The target is an HK97 gp10 family phage protein from Bacteroidales.

Target sequence: MAQNFYTKWQDAILADAGDYVSKEYRSFQTALVREISKYAAAVGAKVASNSKGHYDTSCFIERNGKFVYISHSSGLSRMGSGVRIELDSFLIRTAQNGKDYRGGCNQYCDIANLQSMIDGLLGK

Starting minibinder: MNFKYEVKISIPAEDEELKKALIRLIKKNGRENGGKMEAFIFPENGRNVFYVYFVTEEDADKLVREAKEVVAKSKTAGKATVVKKRIASQ

Backbone model:
């Protein structure tokens, strides 16, 4: 099920190669935030805010005054004469509030484990 | 991250379909191994050369096998190479 999410969006992810973010890539980012929102809702949480950057998509998830920060890197990023291939992995950690971009202990997971990681980090 | 293995995939620069297919494969491998890899593409003498780094030999061997399958389906299969090597020192 989580693997199907990327299958639908493979072409859109590749459409953003270089200096500009395509409309197709932006649609992928919107769909990703919606997918994360579904995982959050399944554990009684919500997306408090999101940001759609050139190389990453990030969200703050909130439940009962507790926050989790999620960042997802996708697409291609410039690297001298070439590119670095971003791997569609998730960085996840606790956060002090919905604007805490400095954070603490980063953890990494795939999309299949994202819901359980959100639940675990938010606590009770 | 302590990478110990390199997979190098070299393809003709003009084969954009193969390039896209390999990018998709590499991203899929990265999702499956929890991001325990790094991957780059550099243009080199009329070629696109992929450099993909892994912590474990198992993950590198998986990409070698799968990349060879993707290459075999391409119109430029005879002009592509897939090579693994152990990184001798950190």
């Amino acid at each position: 099920m989580a693997q199907n999410f990327y299958t639908k969006w493979q072409d859109a992810i590749l459409a953003d190669a270089g200096d500009y973010v395509s409309k197709e890539y932006r649609s992928f980012q919107t769909a990703l935030v919606r997918e994360i929102s579904k995982y959050a809702a399944a554990v009684g949480a919500k997306v408090a805010s999101n940001s759609k950057g050139h190389y990453d998509t990030s969200c703050f998830i909130e439940r009962n005054g507790k926050f989790v920060y999620i960042s997802h890197s996708s697409g291609l990023s410039r690297m001298g004469s070439g590119v670095r291939i971003e791997l569609d992995s998730f960085l996840i950690r606790t956060a002090q509030n919905g604007k805490d971009y400095r954070g603490g202990c980063n953890q990494y997971c795939d999309i299949a484990n994202l819901q359980s990681m959100i639940d675990g980090l938010l606590g009770k | 991250m302590n990478f110990k293995y390199e997979v190098k995939i070299s393809i003709p620069a003009e084969d954009e379909e193969l390039k896209k297919a390999l990018i998709r494969l590499i991203k899929k491998n990265g999702r499956e191994n929890g991001g325990k890899m790094e991957a780059f593409i550099f243009p080199e003498n009329g070629r696109n050369v992929f450099y993909v780094y892994f912590v474990t030999e198992e993950d590198a061997d998986k990409l070698v096998r799968e990349a060879k399958e993707v290459v075999a389906k391409s119109k430029t299969a005879g002009k592509a190479t897939v090579v693994k090597k152990r990184i001798a020192s950190q």

All structures and binding changes described here are computed predictions, not laboratory measurements.

## Trial 1: A39W and P43Q

Both mutations fall in the binder's second strand, where A39 pairs backbone to backbone with target I85 and packs against it, and P43 touches target S81. Predicted binding is far weaker, so the starting design remains the current lead. The variant cannot be placed reliably on the target. Tryptophan may crowd the strand pairing, though the loss of proline could also matter.

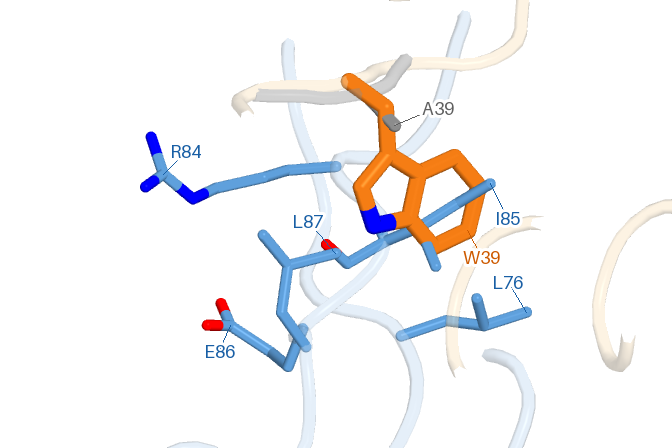
A39W overlaid on the earlier pose, with the old side chain gray, the new one orange, and target residues including L76, I85 and L87 blue. Each close-up shows one of several predicted models, with close polar atoms joined by dashes; the discussion ignores those that don't recur across predictions.

## Trial 2: A39Y and F40D

Binder A39 lies against target I85, and its neighbor F40 rests on target M79 and R84. Predicted affinity drops sharply, and no dependable pose emerges. Tyrosine may be too bulky, and aspartate would give up the ring's nonpolar packing, but their effects cannot be separated.

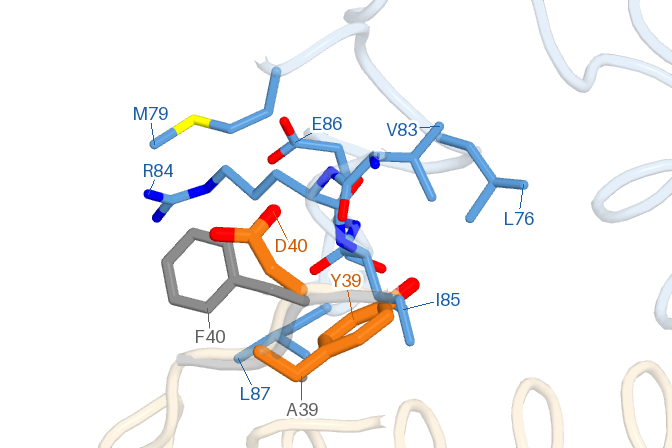
A39Y and F40D overlaid on the earlier pose, near target M79, R84 and I85.

## Trial 3: R31G and A39L

R31, in the binder's first helix, touches target Y6 and forms a salt bridge with target D88, while A39 pairs with target I85. The variant is predicted to bind much more weakly, and its placement is uncertain. Glycine cannot form the salt bridge and may loosen the helix; leucine may fit poorly between the chains.

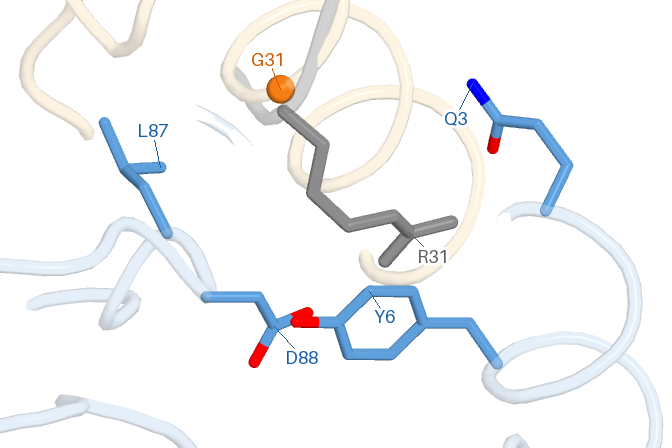
R31G overlaid on the earlier pose, near target Y6, L87 and D88.

## Trial 4: K27S and R31Y

Binder K27 and R31 both form salt bridges with target D88. K27 also meets target I85 and hydrogen-bonds to the backbone of target E86. Predicted affinity is lower, with no trustworthy pose to inspect. Removing both positive partners of D88 is a plausible cause.

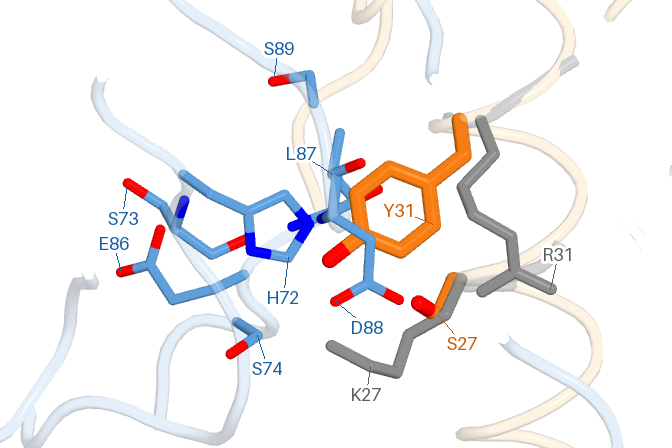
K27S and R31Y overlaid on the earlier pose, near target E86, L87 and D88.

## Trial 5: M37R and A39L

On the binder's strand, M37 touches target L87 and A39 touches target I85. Predicted binding weakens greatly, and the complex is left ill defined. Arginine would bring charge to a nonpolar contact. Suspicion also falls on leucine, shared with trial 3, although neither variant isolates it.

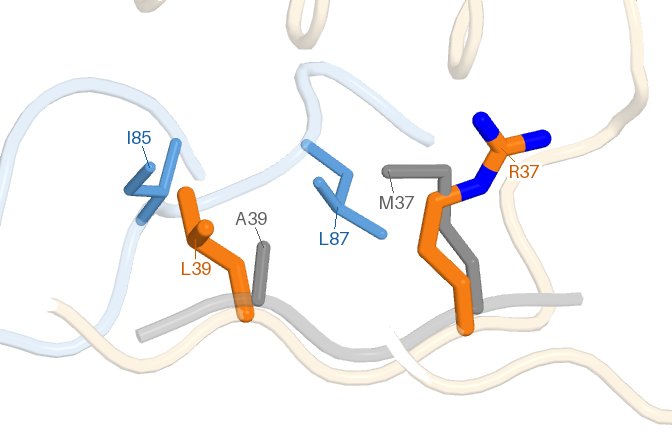
M37R and A39L overlaid on the earlier pose, near target I85 and L87.

## Trial 6: R31Y and A39I

In the current lead, R31 reaches target Y6 and D88, and A39 sits against target I85. Predicted affinity is about the same, and neither mutation is kept.

Y31 packs against target Y6, I13 and L87 and hydrogen-bonds to the L87 backbone. I39 preserves the strand pairing and also touches target L87. The binder shifts, so its R24, K27 and K28 gain contacts while I23 and I26 lose some, perhaps evening out. Isoleucine is as large as leucine, so size alone cannot explain the results at position 39.

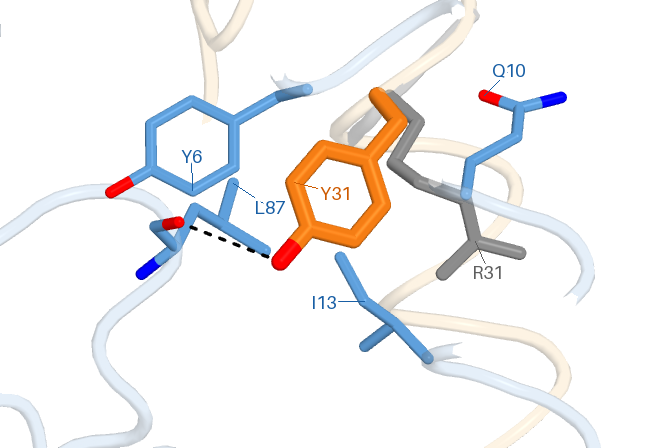
R31Y near target Y6, I13 and L87, with the old binder overlaid on the new pose.

## Trial 7: A39N and F40M

Binder A39 pairs with target I85, and F40 covers target M79 and R84. Predicted binding hardly changes, and the current lead stands. N39 still hydrogen-bonds to the I85 backbone, while M40 keeps the ring's partners and adds target G82 and V83. Farther along, binder I41 and P43 lose packing and F42 gains some. The strand seems able to accommodate this pair by redistributing its contacts.

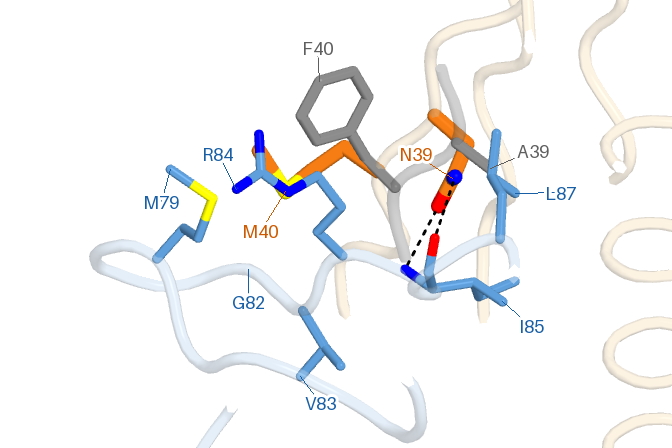
A39N and F40M beside target M79, V83, R84 and I85.

## Trial 8: F42Y and A77G

Binder F42 rests on target G82, whereas A77 lies in a loop with no lasting target contact. Predicted affinity stays level, so both mutations are set aside. Y42 still meets G82 and G77 makes no steady contact, although binder F40 loses target M79. The added hydroxyl appears to contribute little.

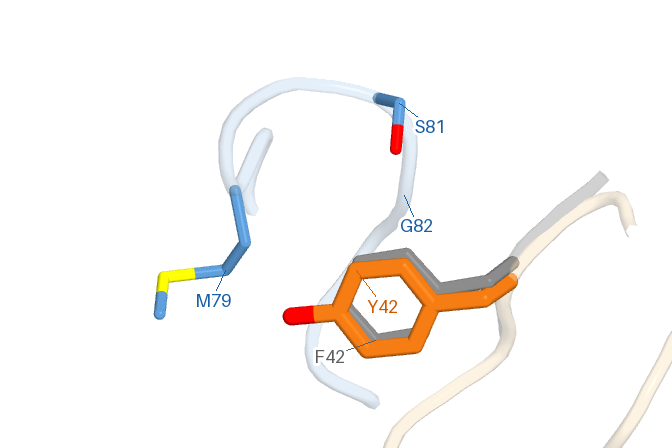
F42Y beside target M79, S81 and G82.

## Trial 9: I26F and K27N

Binder helix residues I26 and K27 both touch target I85, and K27 also bonds to target E86 and D88. Predicted binding is much weaker, and no clear pose results. Phenylalanine may overfill the space by I85, while asparagine lacks lysine's reach and charge.

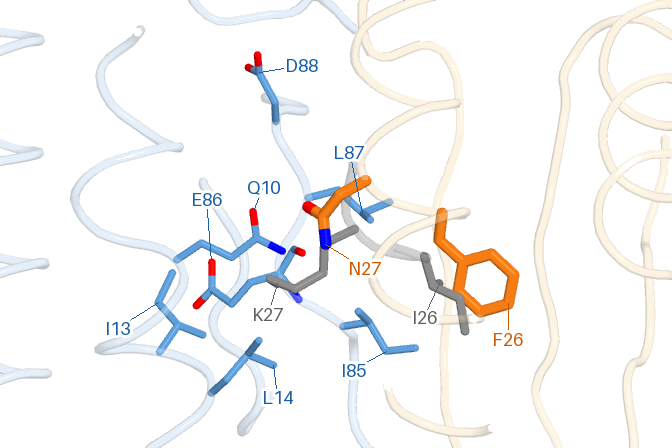
I26F and K27N with target I85, E86 and D88.

## Trial 10: R24V and F42M

R24 on the binder's helix touches target Q10 and forms a salt bridge with target D11; F42 contacts target G82. There is little change in predicted affinity, and the current lead is retained. V24 keeps the Q10 contact without the salt bridge, and M42 still meets G82. Neither that bridge nor the aromatic ring appears essential.

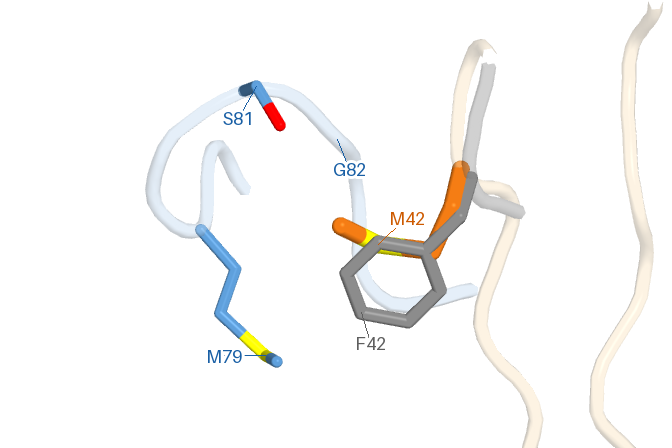
F42M beside target M79, S81 and G82.

## Trial 11: M37I and E38D

Binder M37 lies against target L87, and E38 forms a salt bridge with target R84. Predicted binding is essentially unchanged, and the pair is not carried forward. I37 and D38 reproduce both interactions, probably because one stays nonpolar and the other acidic.

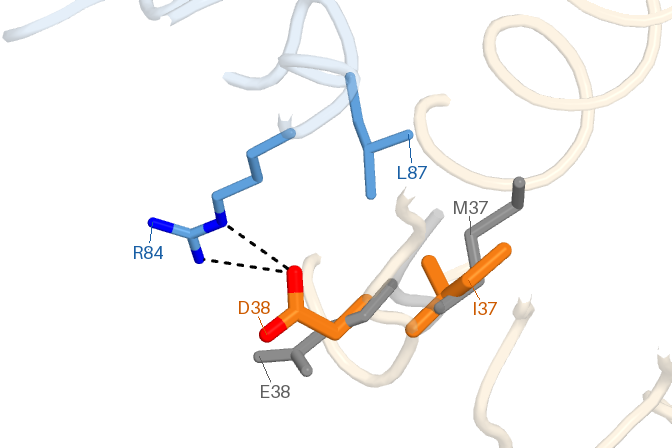
M37I and E38D beside target R84 and L87.

## Trial 12: I26V and G30L

These positions sit a turn apart on the binder's helix, with I26 against target I85 and G30 just grazing target L87. Predicted affinity is higher, and the variant becomes the current lead.

V26 still touches I85, while L30 spreads across target I85, E86 and L87. Binder K27 moves its hydrogen bond from the backbone of target E86 to that of S74, R31 trades packing on target D88 for L87, and I23 loses target L76. Leucine probably fills space that glycine left empty and may steady the helix, though the smaller valine could contribute too.

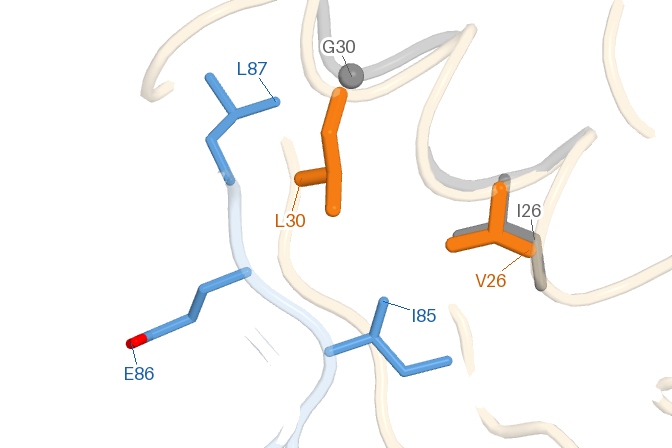
I26V and G30L near target I85, E86 and L87, with the old binder overlaid on the new pose.

## Trial 13: K19I and F40Y

In the current lead, helix residue K19 only brushes target A17, and F40 rests on target M79 and R84. Predicted binding is far stronger, so both mutations join I26V and G30L in the current lead.

I19 packs against target Y20, and Y40 keeps phenylalanine's partners. Binder K20 gains a hydrogen bond to the backbone of target V21, and R31 reaches target L14. A nonpolar side chain against the Y20 ring may help seat the helix, but tyrosine's share of the gain is unknown.

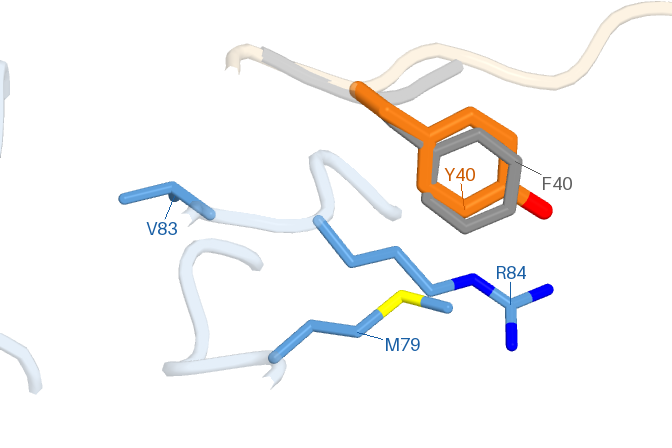
F40Y beside target M79, V83 and R84.

## Trial 14: E16L and I23F

Along the binder's helix, E16 now touches target Y20, and I23 meets target A17 and L76. Predicted affinity falls steeply, and the current lead stays. L16 has no stable contact. F23 adds target L14 and I85, but binder K20 loses its hold on target A17, Y20 and V21. The larger ring may wedge this end of the helix away, or losing E16 may release it.

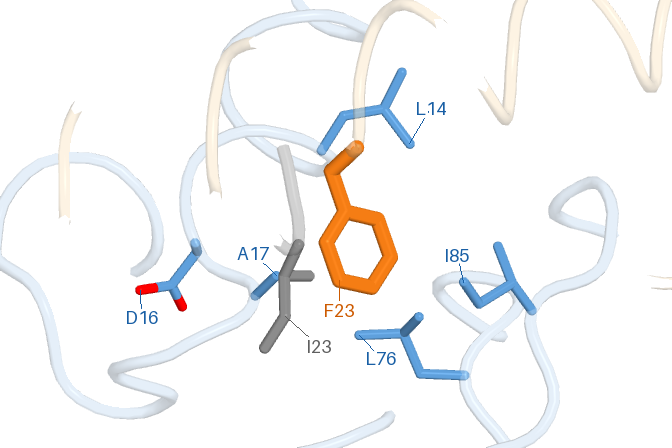
I23F among target L14, A17, L76 and I85.

## Trial 15: K27E and E38Y

In the current lead, K27 hydrogen-bonds to the backbones of target I13, D16 and S74 and lies against target L14 and I85. Binder E38 pairs with target R84. Much weaker binding is predicted, with no reliable pose. Glutamate cannot replace lysine as a donor to backbone carbonyls, and tyrosine cannot keep the salt bridge, so either could be responsible.

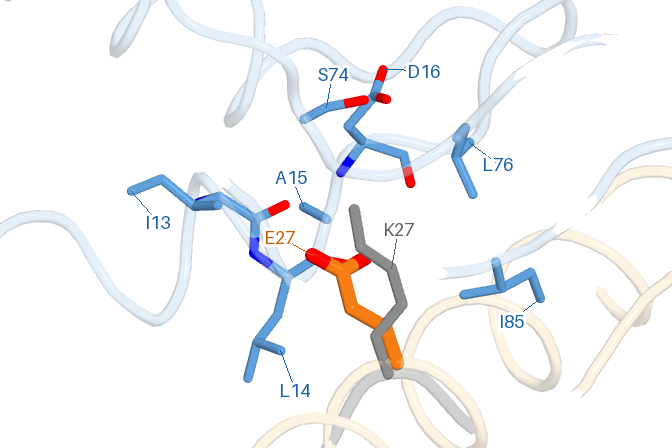
K27E overlaid on the earlier pose, near target I13, D16 and S74.

## Trial 16: R31L and Y40F

Binder R31 hydrogen-bonds to target Q10, touches target L14 and forms a salt bridge with target D88. Y40 covers target M79 and R84. Predicted affinity is far lower than for the current lead.

L31 packs against target Q10, L14 and L87 without polar bonds, F40 keeps the same partners, and binder K20 loses its bond to target V21. Losing arginine's bonds is a likely cause, but Y40F also undoes part of trial 13 and may share the blame.

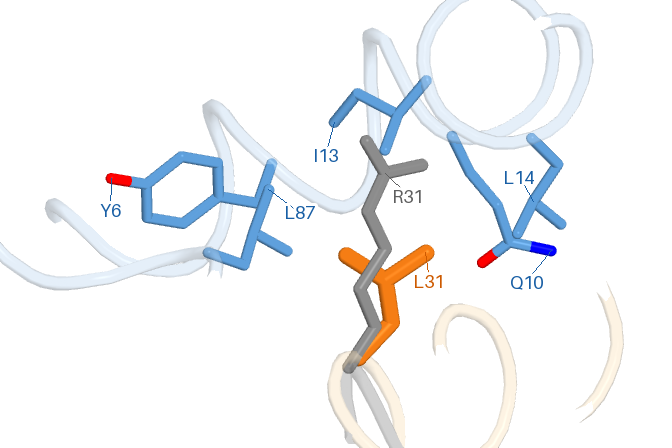
R31L near target Q10, L14 and L87, with the old binder overlaid on the new pose.

## Trial 17: L30I and A39Y

Binder L30 spans target I85, E86 and L87, and A39 pairs with target I85. Predicted binding weakens sharply, and the variant has no well-defined placement. As in trials 1 and 2, a ring at position 39 may obstruct strand pairing. Isoleucine may also suit the helix less well than leucine.

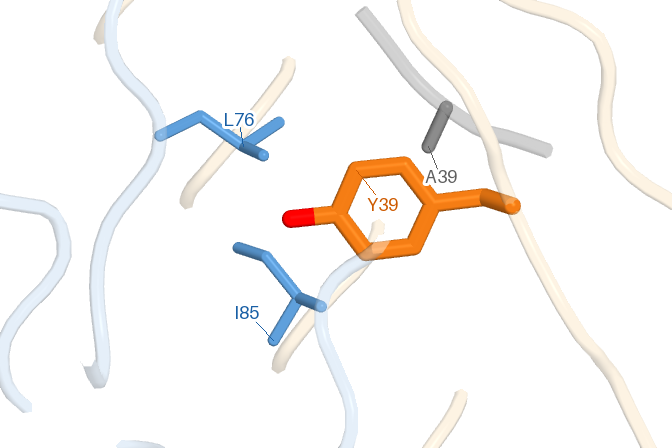
A39Y with target L76 and I85.

## The resulting design

The best design is the one from trial 13, carrying K19I, I26V, G30L and F40Y. Its predicted binding is far stronger than the starting design's, and its interface is modelled with confidence.

Final sequence: MNFKYEVKISIPAEDEELIKALIRLVKKNLRENGGKMEAYIFPENGRNVFYVYFVTEEDADKLVREAKEVVAKSKTAGKATVVKKRIASQ

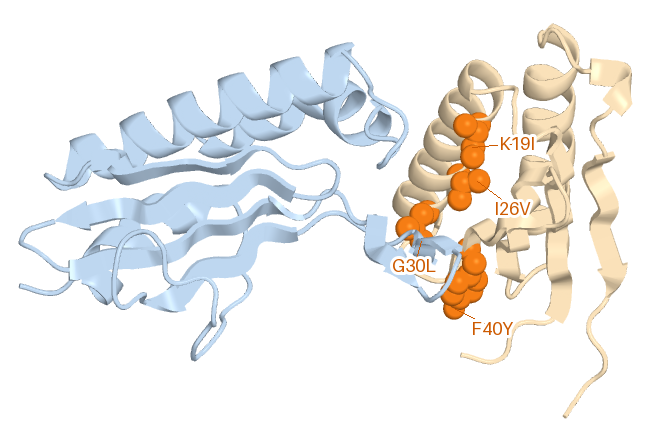
The whole complex, with the target pale blue, the binder pale orange and the mutated side chains as orange spheres.

## What this target wants

The predictions favor a strand and a helix that meet around target I85. On the strand, binder A39 and I41 pair with the backbones of target I85 and V83. Position 38 suits an acid facing target R84, and position 40 a sizable side chain over target M79 and R84, tyrosine in the best design. Positions 37 and 42 tolerate the largely nonpolar replacements tried in trials 8, 10 and 11.

On the helix, the predictions favor aliphatic side chains: I19 against target Y20, I23 against target A17 and L76, and V26 and L30 around target I85 and L87. Beside them, binder K20 and K27 donate hydrogen bonds to the target backbone, and R31 reaches target Q10 and D88.

The predictions argue against replacing binder K27, and against aromatic rings at 23, 26 or 39, leucine at 16 or 39, arginine at 37, aspartate at 40, and glycine or leucine at 31. Isoleucine and asparagine at 39 and tyrosine at 31 each appear in a variant with little predicted change. Every mutation was tried with a partner, so these preferences for single positions remain inferences.